# Reading a minibinder interface on a molybdopterin oxidoreductase

The surface covered by the binder combines strand residues, an adjoining helical face and nearby loops. It belongs to a molybdopterin oxidoreductase from Thermotogota, possibly a single domain of that protein. All structures and outcomes here are computed predictions, untested by experiment.

Target sequence: MNRIVCVQCPVGCKIKFELVDGKLTKIEGNKCPRGLDYLKDELADPKRIIPTSVRVIDGEYELVSVKTSKPISKKYIPQLMEILKKIKINAPVKVGDVVLKNFMNTNVDIIATRSVSKRDVPK

Starting minibinder, 65 residues: GDEREDEIFEEAAEEAFEMLGPELARRFREAFRKNRKLLKREVKDAEDRDDIKALIMTLLWDLLN

Folding the sequences together gives this model.
Amino acid sequence: MNRIVCVQCPVGCKIKFELVDGKLTKIEGNKCPRGLDYLKDELADPKRIIPTSVRVIDGEYELVSVKTSKPISKKYIPQLMEILKKIKINAPVKVGDVVLKNFMNTNVDIIATRSVSKRDVPK
Amino acid sequence: GDEREDEIFEEAAEEAFEMLGPELARRFREAFRKNRKLLKREVKDAEDRDDIKALIMTLLWDLLN
């Protein structure tokens, strides 16, 4: 069953819908126009802040959490993950550090959301 | 551990899956089910829910690719 919970207001409408040949049909459960707009945006080009992580050289932890600086289309997730898989950054890492600038010419940066200190003992 | 820690871990994973399209979400959920204990161990030192979510994204992607 195709359904989504609208998060545009406290009501939390449960919207049921069907897709026929990629077209949205049989929409039920939205209480206001914002619910329909939300559903359309999610289906056509869903955009999210994408949290993920990158590898850290000489860090107390091997990975540091990062996020996209703005919402991006979910369709970019495979490309984002492949690019970030190849990135290794040197400790120390501080919250706000830009790990990757202008991801795929989207004007979206990838920024650290946690600090990772340099490892005390050489590996 | 703690029942609350397990709830946060499970909730963070589900939030990560919800960010994905249906096909990737399906693959991530299956990999998560098969690797639950490993993933829980790998996120042991995470600071909070957002950190867990970020780590799970990378760890599951690595398992699938």
């Amino acid at each position: 069953m195709n359904r989504i919970v609208c998060v545009q207001c406290p009501v939390g409408c449960k919207i049921k819908f069907e897709l026929v040949d990629g077209k949205l049909t049989k929409i039920e459960g939205n209480k206001c126009p914002r619910g329909l707009d939300y559903l359309k945006d999610e289906l056509a080009d869903p955009k999210r802040i994408i949290p993920t992580s990158v590898r850290v050289i000489d860090g107390e932890y091997e990975l540091v959490s990062v996020k996209t600086s703005k919402p991006i289309s979910k369709k970019y997730i495979p490309q984002l993950m492949e690019i970030l898989k190849k990135i290794k950054i040197n400790a120390p890492v501080k919250v706000g550090d830009v790990v990757l600038k202008n991801f795929m010419n989207t004007n979206v940066d990838i920024i650290a959301t946690r600090s990772v200190s340099k490892r005390d003992v050489p590996k | 551990g703690d029942e609350r820690e397990d709830e946060i871990f499970e909730e963070a994973a589900e939030e990560a899956f919800e960010m994905l399209g249906p096909e990737l979400a399906r693959r991530f959920r299956e990999a998560f089910r098969k690797n639950r204990k490993l993933l829980k161990r790998e996120v042991k030192d995470a600071e909070d829910r957002d950190d867990i979510k970020a780590l799970i994204m990378t760890l599951l992607w690595d398992l699938l690719n």

Mutations are always in the binder. Each design is built on and compared with the baseline, the best design so far, which is initially the starting sequence.

## Helix 1 and helix 3

Q: Met19, in binder helix 1, rests against target Pro51. Would Met19→Tyr bind better or worse than the baseline?

A: Far worse, by prediction. No reliable bound arrangement emerges. A rigid aromatic ring may not fit where flexible methionine does.

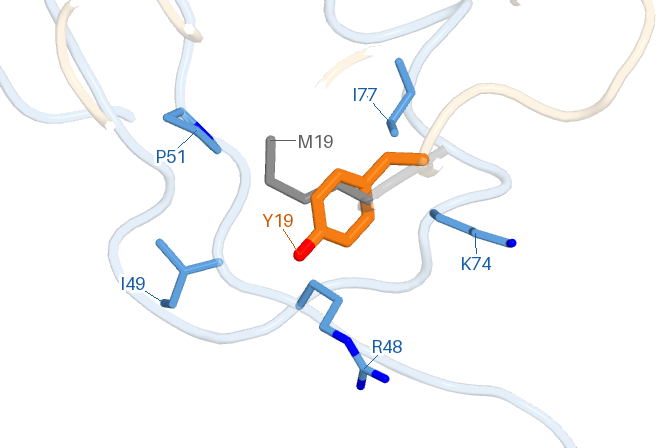
Met19→Tyr near target Arg48, Pro51, Lys74 and Ile77, with the old side chain gray, the new one orange and target residues blue. In every panel, a dashed line is a polar contact in that particular model; some don't hold up in repeat predictions, and the text doesn't count them.

Q: Leu59, in binder helix 3, only grazes target Leu63. Were the binder to carry Leu59→Tyr, how would it fare?

A: Likely far worse, with its placement left uncertain. Losing so light a contact hardly explains this, but the larger, more polar ring may disturb nearby packing.

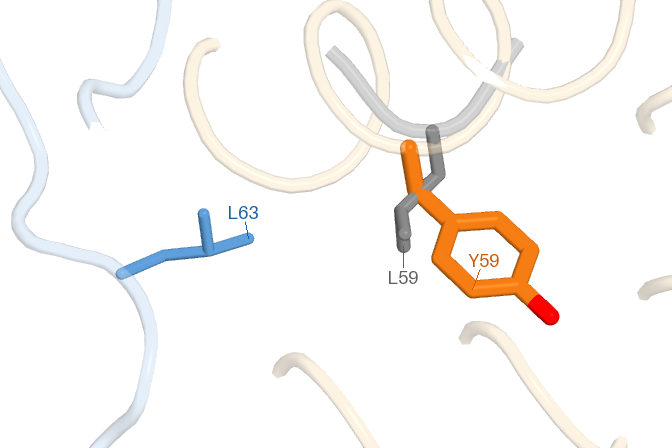
Leu59→Tyr beside target Leu63.

Q: In binder helix 3, Lys53 leans on target Pro51, while Trp61 covers target Pro78, Met81 and Glu82 and hydrogen-bonds to that glutamate. Weaker or stronger: the binder with Lys53→Ala + Trp61→Tyr?

A: Much weaker, as modelled. Ala53 makes no lasting contact, and Tyr61 keeps the Met81 and Glu82 interactions but loses Pro78. Binder Leu59 gains contact with target Leu63. Either smaller side chain could account for the decline.

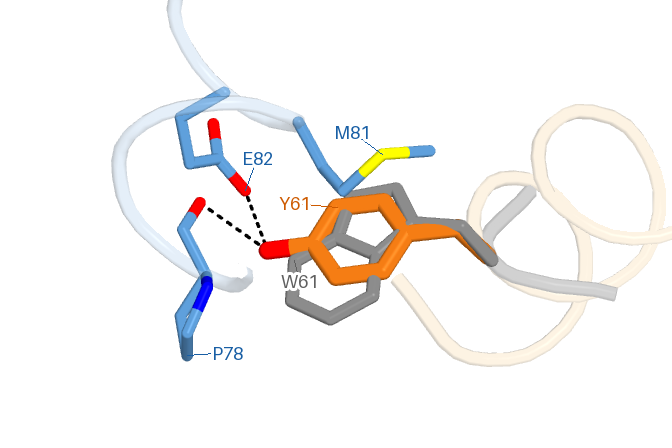
Trp61→Tyr with target Pro78, Met81 and Glu82.

Q: With Lys53 left in place, would Trp61→Tyr alone, at that same helical patch, bind better or worse?

A: Far worse again in the prediction, and without a dependable pose. This mutation is therefore enough to do the damage. Tyrosine can donate a hydrogen bond, but its single ring probably covers too little of the patch.

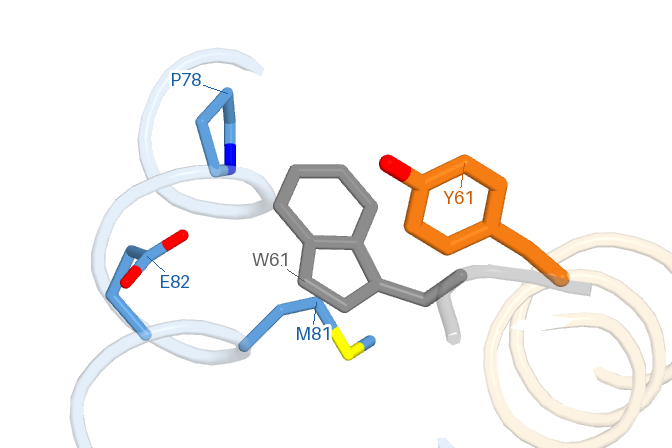
Trp61→Tyr on its own, near target Pro78, Met81 and Glu82.

Q: Binder Met19 touches target Pro51. Binder Asp51, in helix 3, hydrogen-bonds to target Ser65 and lies against target Arg114, forming a salt bridge. How would Met19→Phe + Asp51→Glu fare?

A: Likely far worse, with no settled binding mode. The ring may crowd its neighbours, as suspected for tyrosine, or the longer acid may overshoot its partners. The two effects cannot be separated.

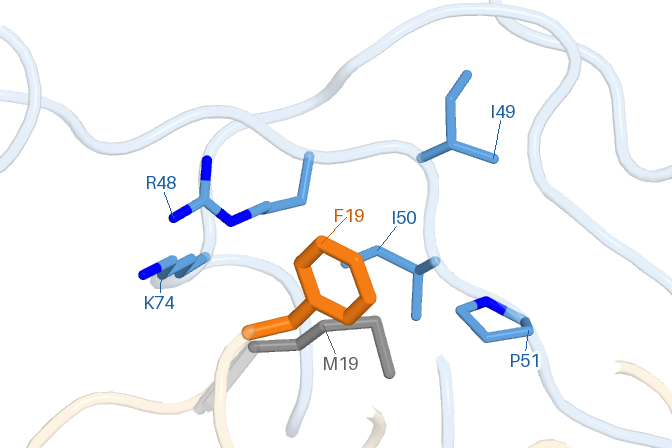
Met19→Phe, laid onto the earlier design's pose, near target Arg48, Pro51 and Lys74.

## The binder loop and the target strands

Q: Asp45, in the binder loop before helix 3, contacts target Tyr61 and has a backbone hydrogen bond with target Arg114. Weaker or stronger: the binder with Asp45→His?

A: Stronger, by prediction, so this becomes the baseline. His45 keeps the Tyr61 contact without the hydrogen bond, and binder Leu59 now presses on target Leu63. Histidine's ring may suit an aromatic neighbour better than a carboxylate does, though the contacts do not establish this.

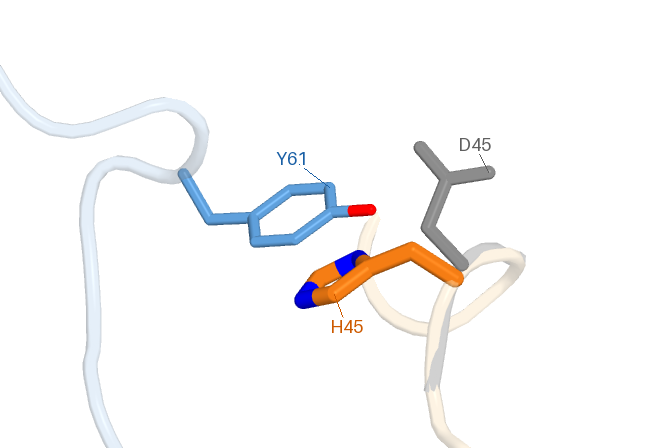
Asp45→His beside target Tyr61.

Q: Leu55, in binder helix 3, sits against target Leu63. Would Leu55→Ser bind better or worse than the new baseline?

A: Worse, as computed. Ser55 merely brushes target Ser53 and Leu63. Binder Ala54 gains a backbone hydrogen bond with Ser53 but loses target Pro51, and binder Thr58 loses Leu63. Removing the hydrophobic side chain seems to loosen the surrounding packing.

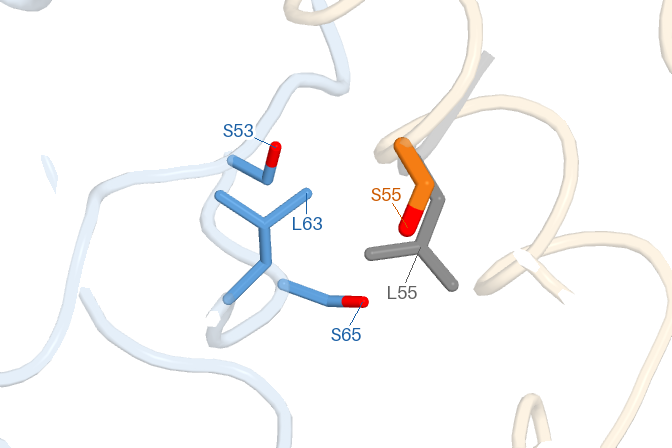
Leu55→Ser with target Ser53, Leu63 and Ser65.

Q: Ala54, in binder helix 3, nestles against target Pro51, Thr52 and Ser65. Were the binder to carry Ala54→Ser, how would it fare?

A: Likely on par with the baseline, which stays as it is. Serine keeps all three contacts, suggesting there is room for a hydroxyl. Elsewhere, binder Met19 gains a backbone hydrogen bond with target Lys74, while binder Glu47 stops packing against target Arg114.

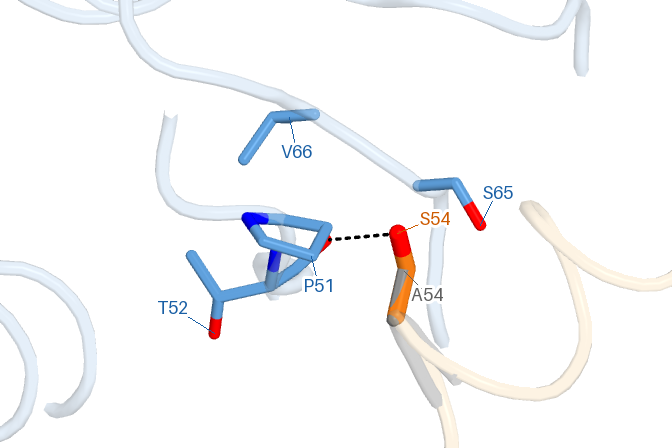
Ala54→Ser among target Pro51, Thr52, Ser65 and Val66.

Q: Binder loop residue Glu47 lies along target Arg114 and forms a salt bridge with it, and Met57 in helix 3 touches target Thr52. Weaker or stronger: the binder with Glu47→Arg + Met57→Gln?

A: Much weaker in the prediction, with no trustworthy pose. Arg47 could repel Arg114, and Gln57 puts a polar amide where a nonpolar side chain packed. Either or both may be responsible.

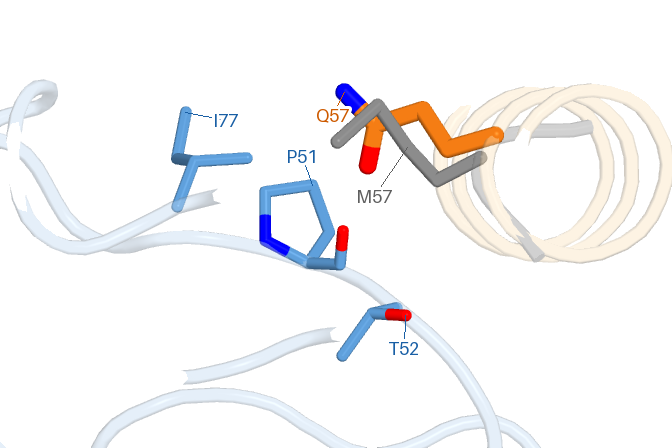
Met57→Gln, laid onto the earlier design's pose, near target Pro51, Thr52 and Ile77.

## Around target Pro51 and Arg114

Q: Binder Met19 rests on target Pro51, and Asp62 in helix 3 forms a salt bridge with target Arg55. Would Met19→Leu + Asp62→Asn bind better or worse?

A: Better, by prediction, and both mutations join His45 in the baseline. Leu19 contacts target Arg48 as well as Pro51 and has a backbone hydrogen bond with target Lys74. Asn62 gives up the salt bridge and just grazes target Lys85. A compact aliphatic side chain may fit position 19 better than a ring, but neither mutation can be credited alone.

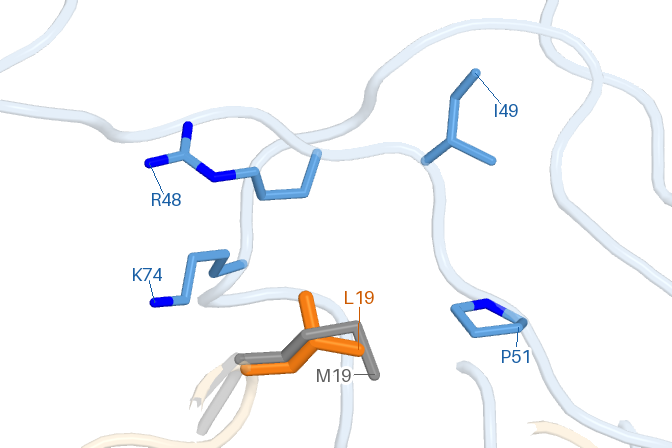
Met19→Leu with target Arg48, Ile49, Pro51 and Lys74.

Q: Binder Ala54 still meets target Pro51, Thr52 and Ser65. How would a binder with Ala54→Thr fare?

A: Likely far worse, and it cannot be placed with confidence. Threonine has just one methyl group more than the tolerated serine, which suggests a very tight space. Its branching also suits helices less well.

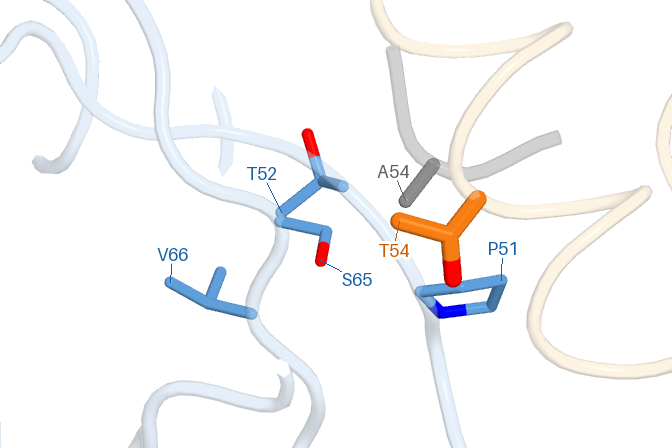
Ala54→Thr among target Pro51, Thr52, Ser65 and Val66.

Q: In this baseline, binder loop residue Asp48 and helix residue Asp51 both form salt bridges with target Arg114, and Asp51 hydrogen-bonds to target Ser65. Weaker or stronger: the binder with Asp48→Tyr + Asp51→Asn?

A: Much weaker, as modelled. Tyr48 finds no stable partner, and Asn51 keeps its bond to Ser65 and packs there but leaves Arg114. Binder Glu47 lets go of the arginine too, while binder Leu19 picks up target Ile50. Losing all three salt bridges probably explains the drop, though each mutation's share is unknown.

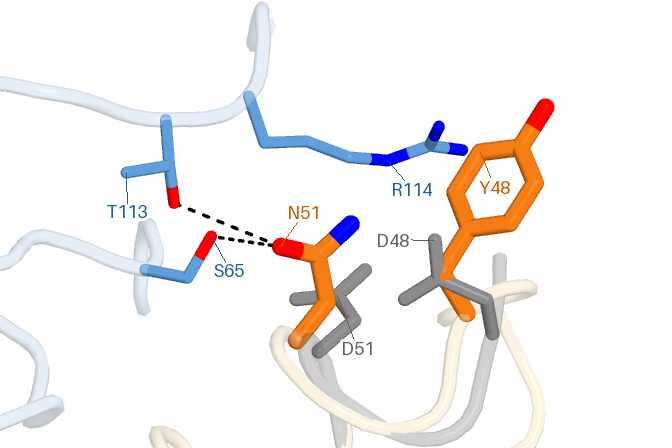
Asp48→Tyr + Asp51→Asn near target Ser65, Thr113 and Arg114.

Q: Binder Glu47 and Asp51 both pack against target Arg114 and pair with its charge, and Asp51 also bonds to target Ser65. Would Glu47→Leu + Asp51→Leu bind better or worse?

A: Far worse, by prediction, with no convincing complex. Leucines offer neither charge nor side-chain hydrogen bonds, so together they probably leave these polar partners unsatisfied.

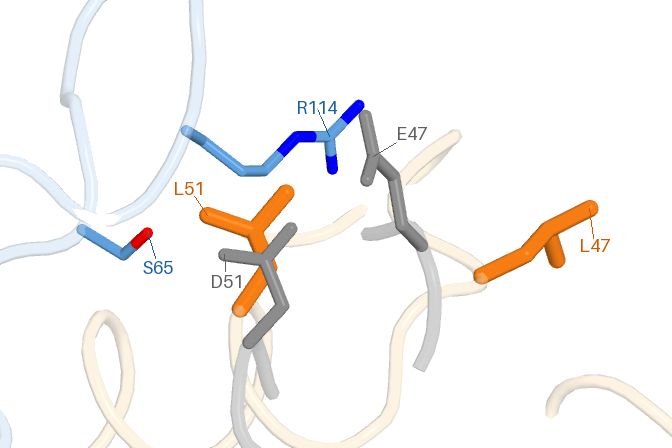
Glu47→Leu + Asp51→Leu near target Ser65 and Arg114.

Q: Were the binder to carry Ala54→Phe, replacing the methyl group that faces target Pro51, Thr52 and Ser65, how would it fare?

A: Likely far worse, and no reliable pose is found. Together with serine and threonine, this points to a size limit: a phenyl ring would presumably keep helix 3 from seating on the target.

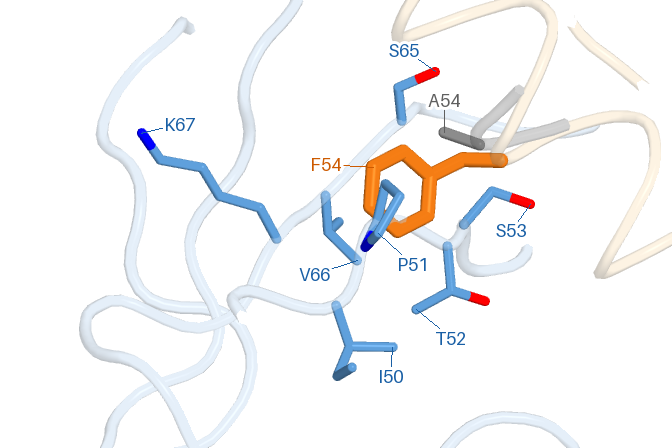
Ala54→Phe, laid onto the earlier design's pose, near target Pro51, Thr52, Ser53 and Ser65.

Q: Binder Glu47 offers target Arg114 both packing and a salt bridge. Weaker or stronger: the binder with Glu47→Trp?

A: Weaker, as computed. Trp47 still lies against the arginine, but the salt bridge is gone. Aromatic contact apparently does not make up for the missing charge.

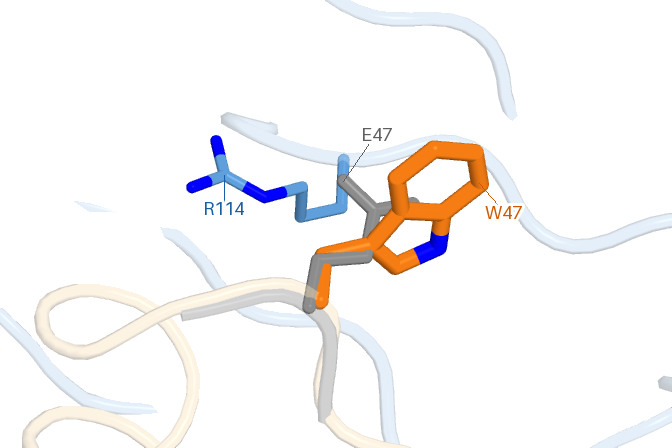
Glu47→Trp beside target Arg114.

## Helix 2

Q: Leu38, in binder helix 2, has no persistent contact with the target. Would Leu38→Arg bind better or worse?

A: Neither; it is predicted to bind about the same, and the baseline is unchanged. Arg38 also stays clear of the target, which probably explains why the added charge matters little.

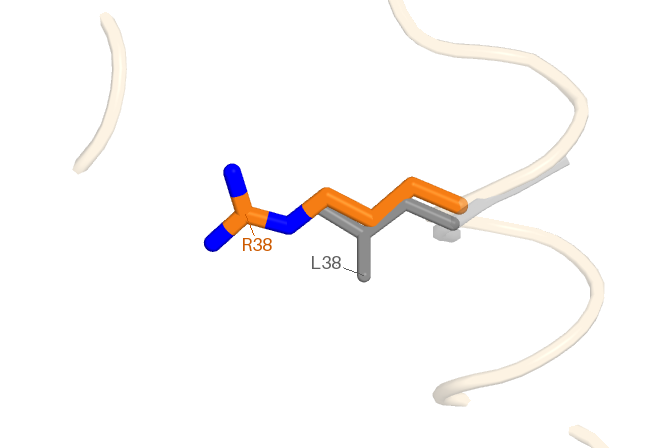
Leu38→Arg, with no target residue close enough to be drawn.

## What this target wants from a binder

The best design overall carries Met19→Leu + Asp45→His + Asp62→Asn. It is predicted to bind better than the starting design, with a confidently modelled interface.

Final sequence: GDEREDEIFEEAAEEAFELLGPELARRFREAFRKNRKLLKREVKHAEDRDDIKALIMTLLWNLLN

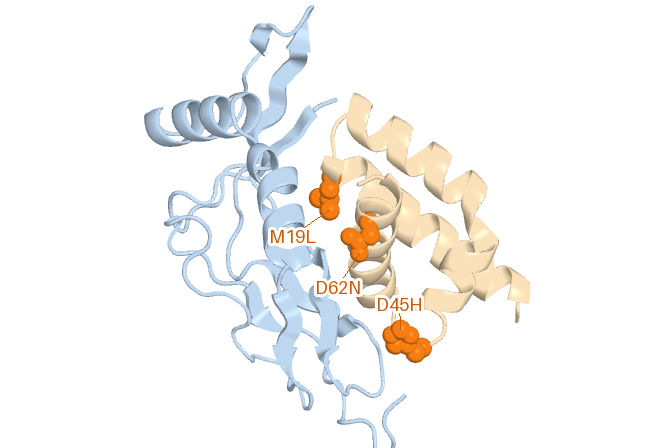
The final complex, with the target pale blue, the binder pale orange and the side chains that differ from the start as orange spheres.

The predictions favor a binder whose helix 3 sits close to the target strands. Position 54 needs a tiny side chain, alanine or serine, rather than threonine or phenylalanine. Leucines at 55 and 59 cover target Leu63, and Trp61 spans target Pro78, Met81 and Glu82. Serine at 55 and tyrosine at 59 or 61 are best avoided. Binder Thr58 hydrogen-bonds to target Thr52 and Ser53 in the model, though it is never varied.

Around target Arg114, the predictions favor keeping binder Glu47, Asp48 and Asp51. Every design that replaces any of them is expected to bind less well, although only Glu47 is changed alone. Histidine is preferred to aspartate at binder position 45, beside target Tyr61.

Near target Pro51, the predictions favor an aliphatic side chain over an aromatic one at binder position 19, with leucine's benefit seen only alongside Asn62. Overall, they favor snug nonpolar packing along the helices and negative charge around Arg114.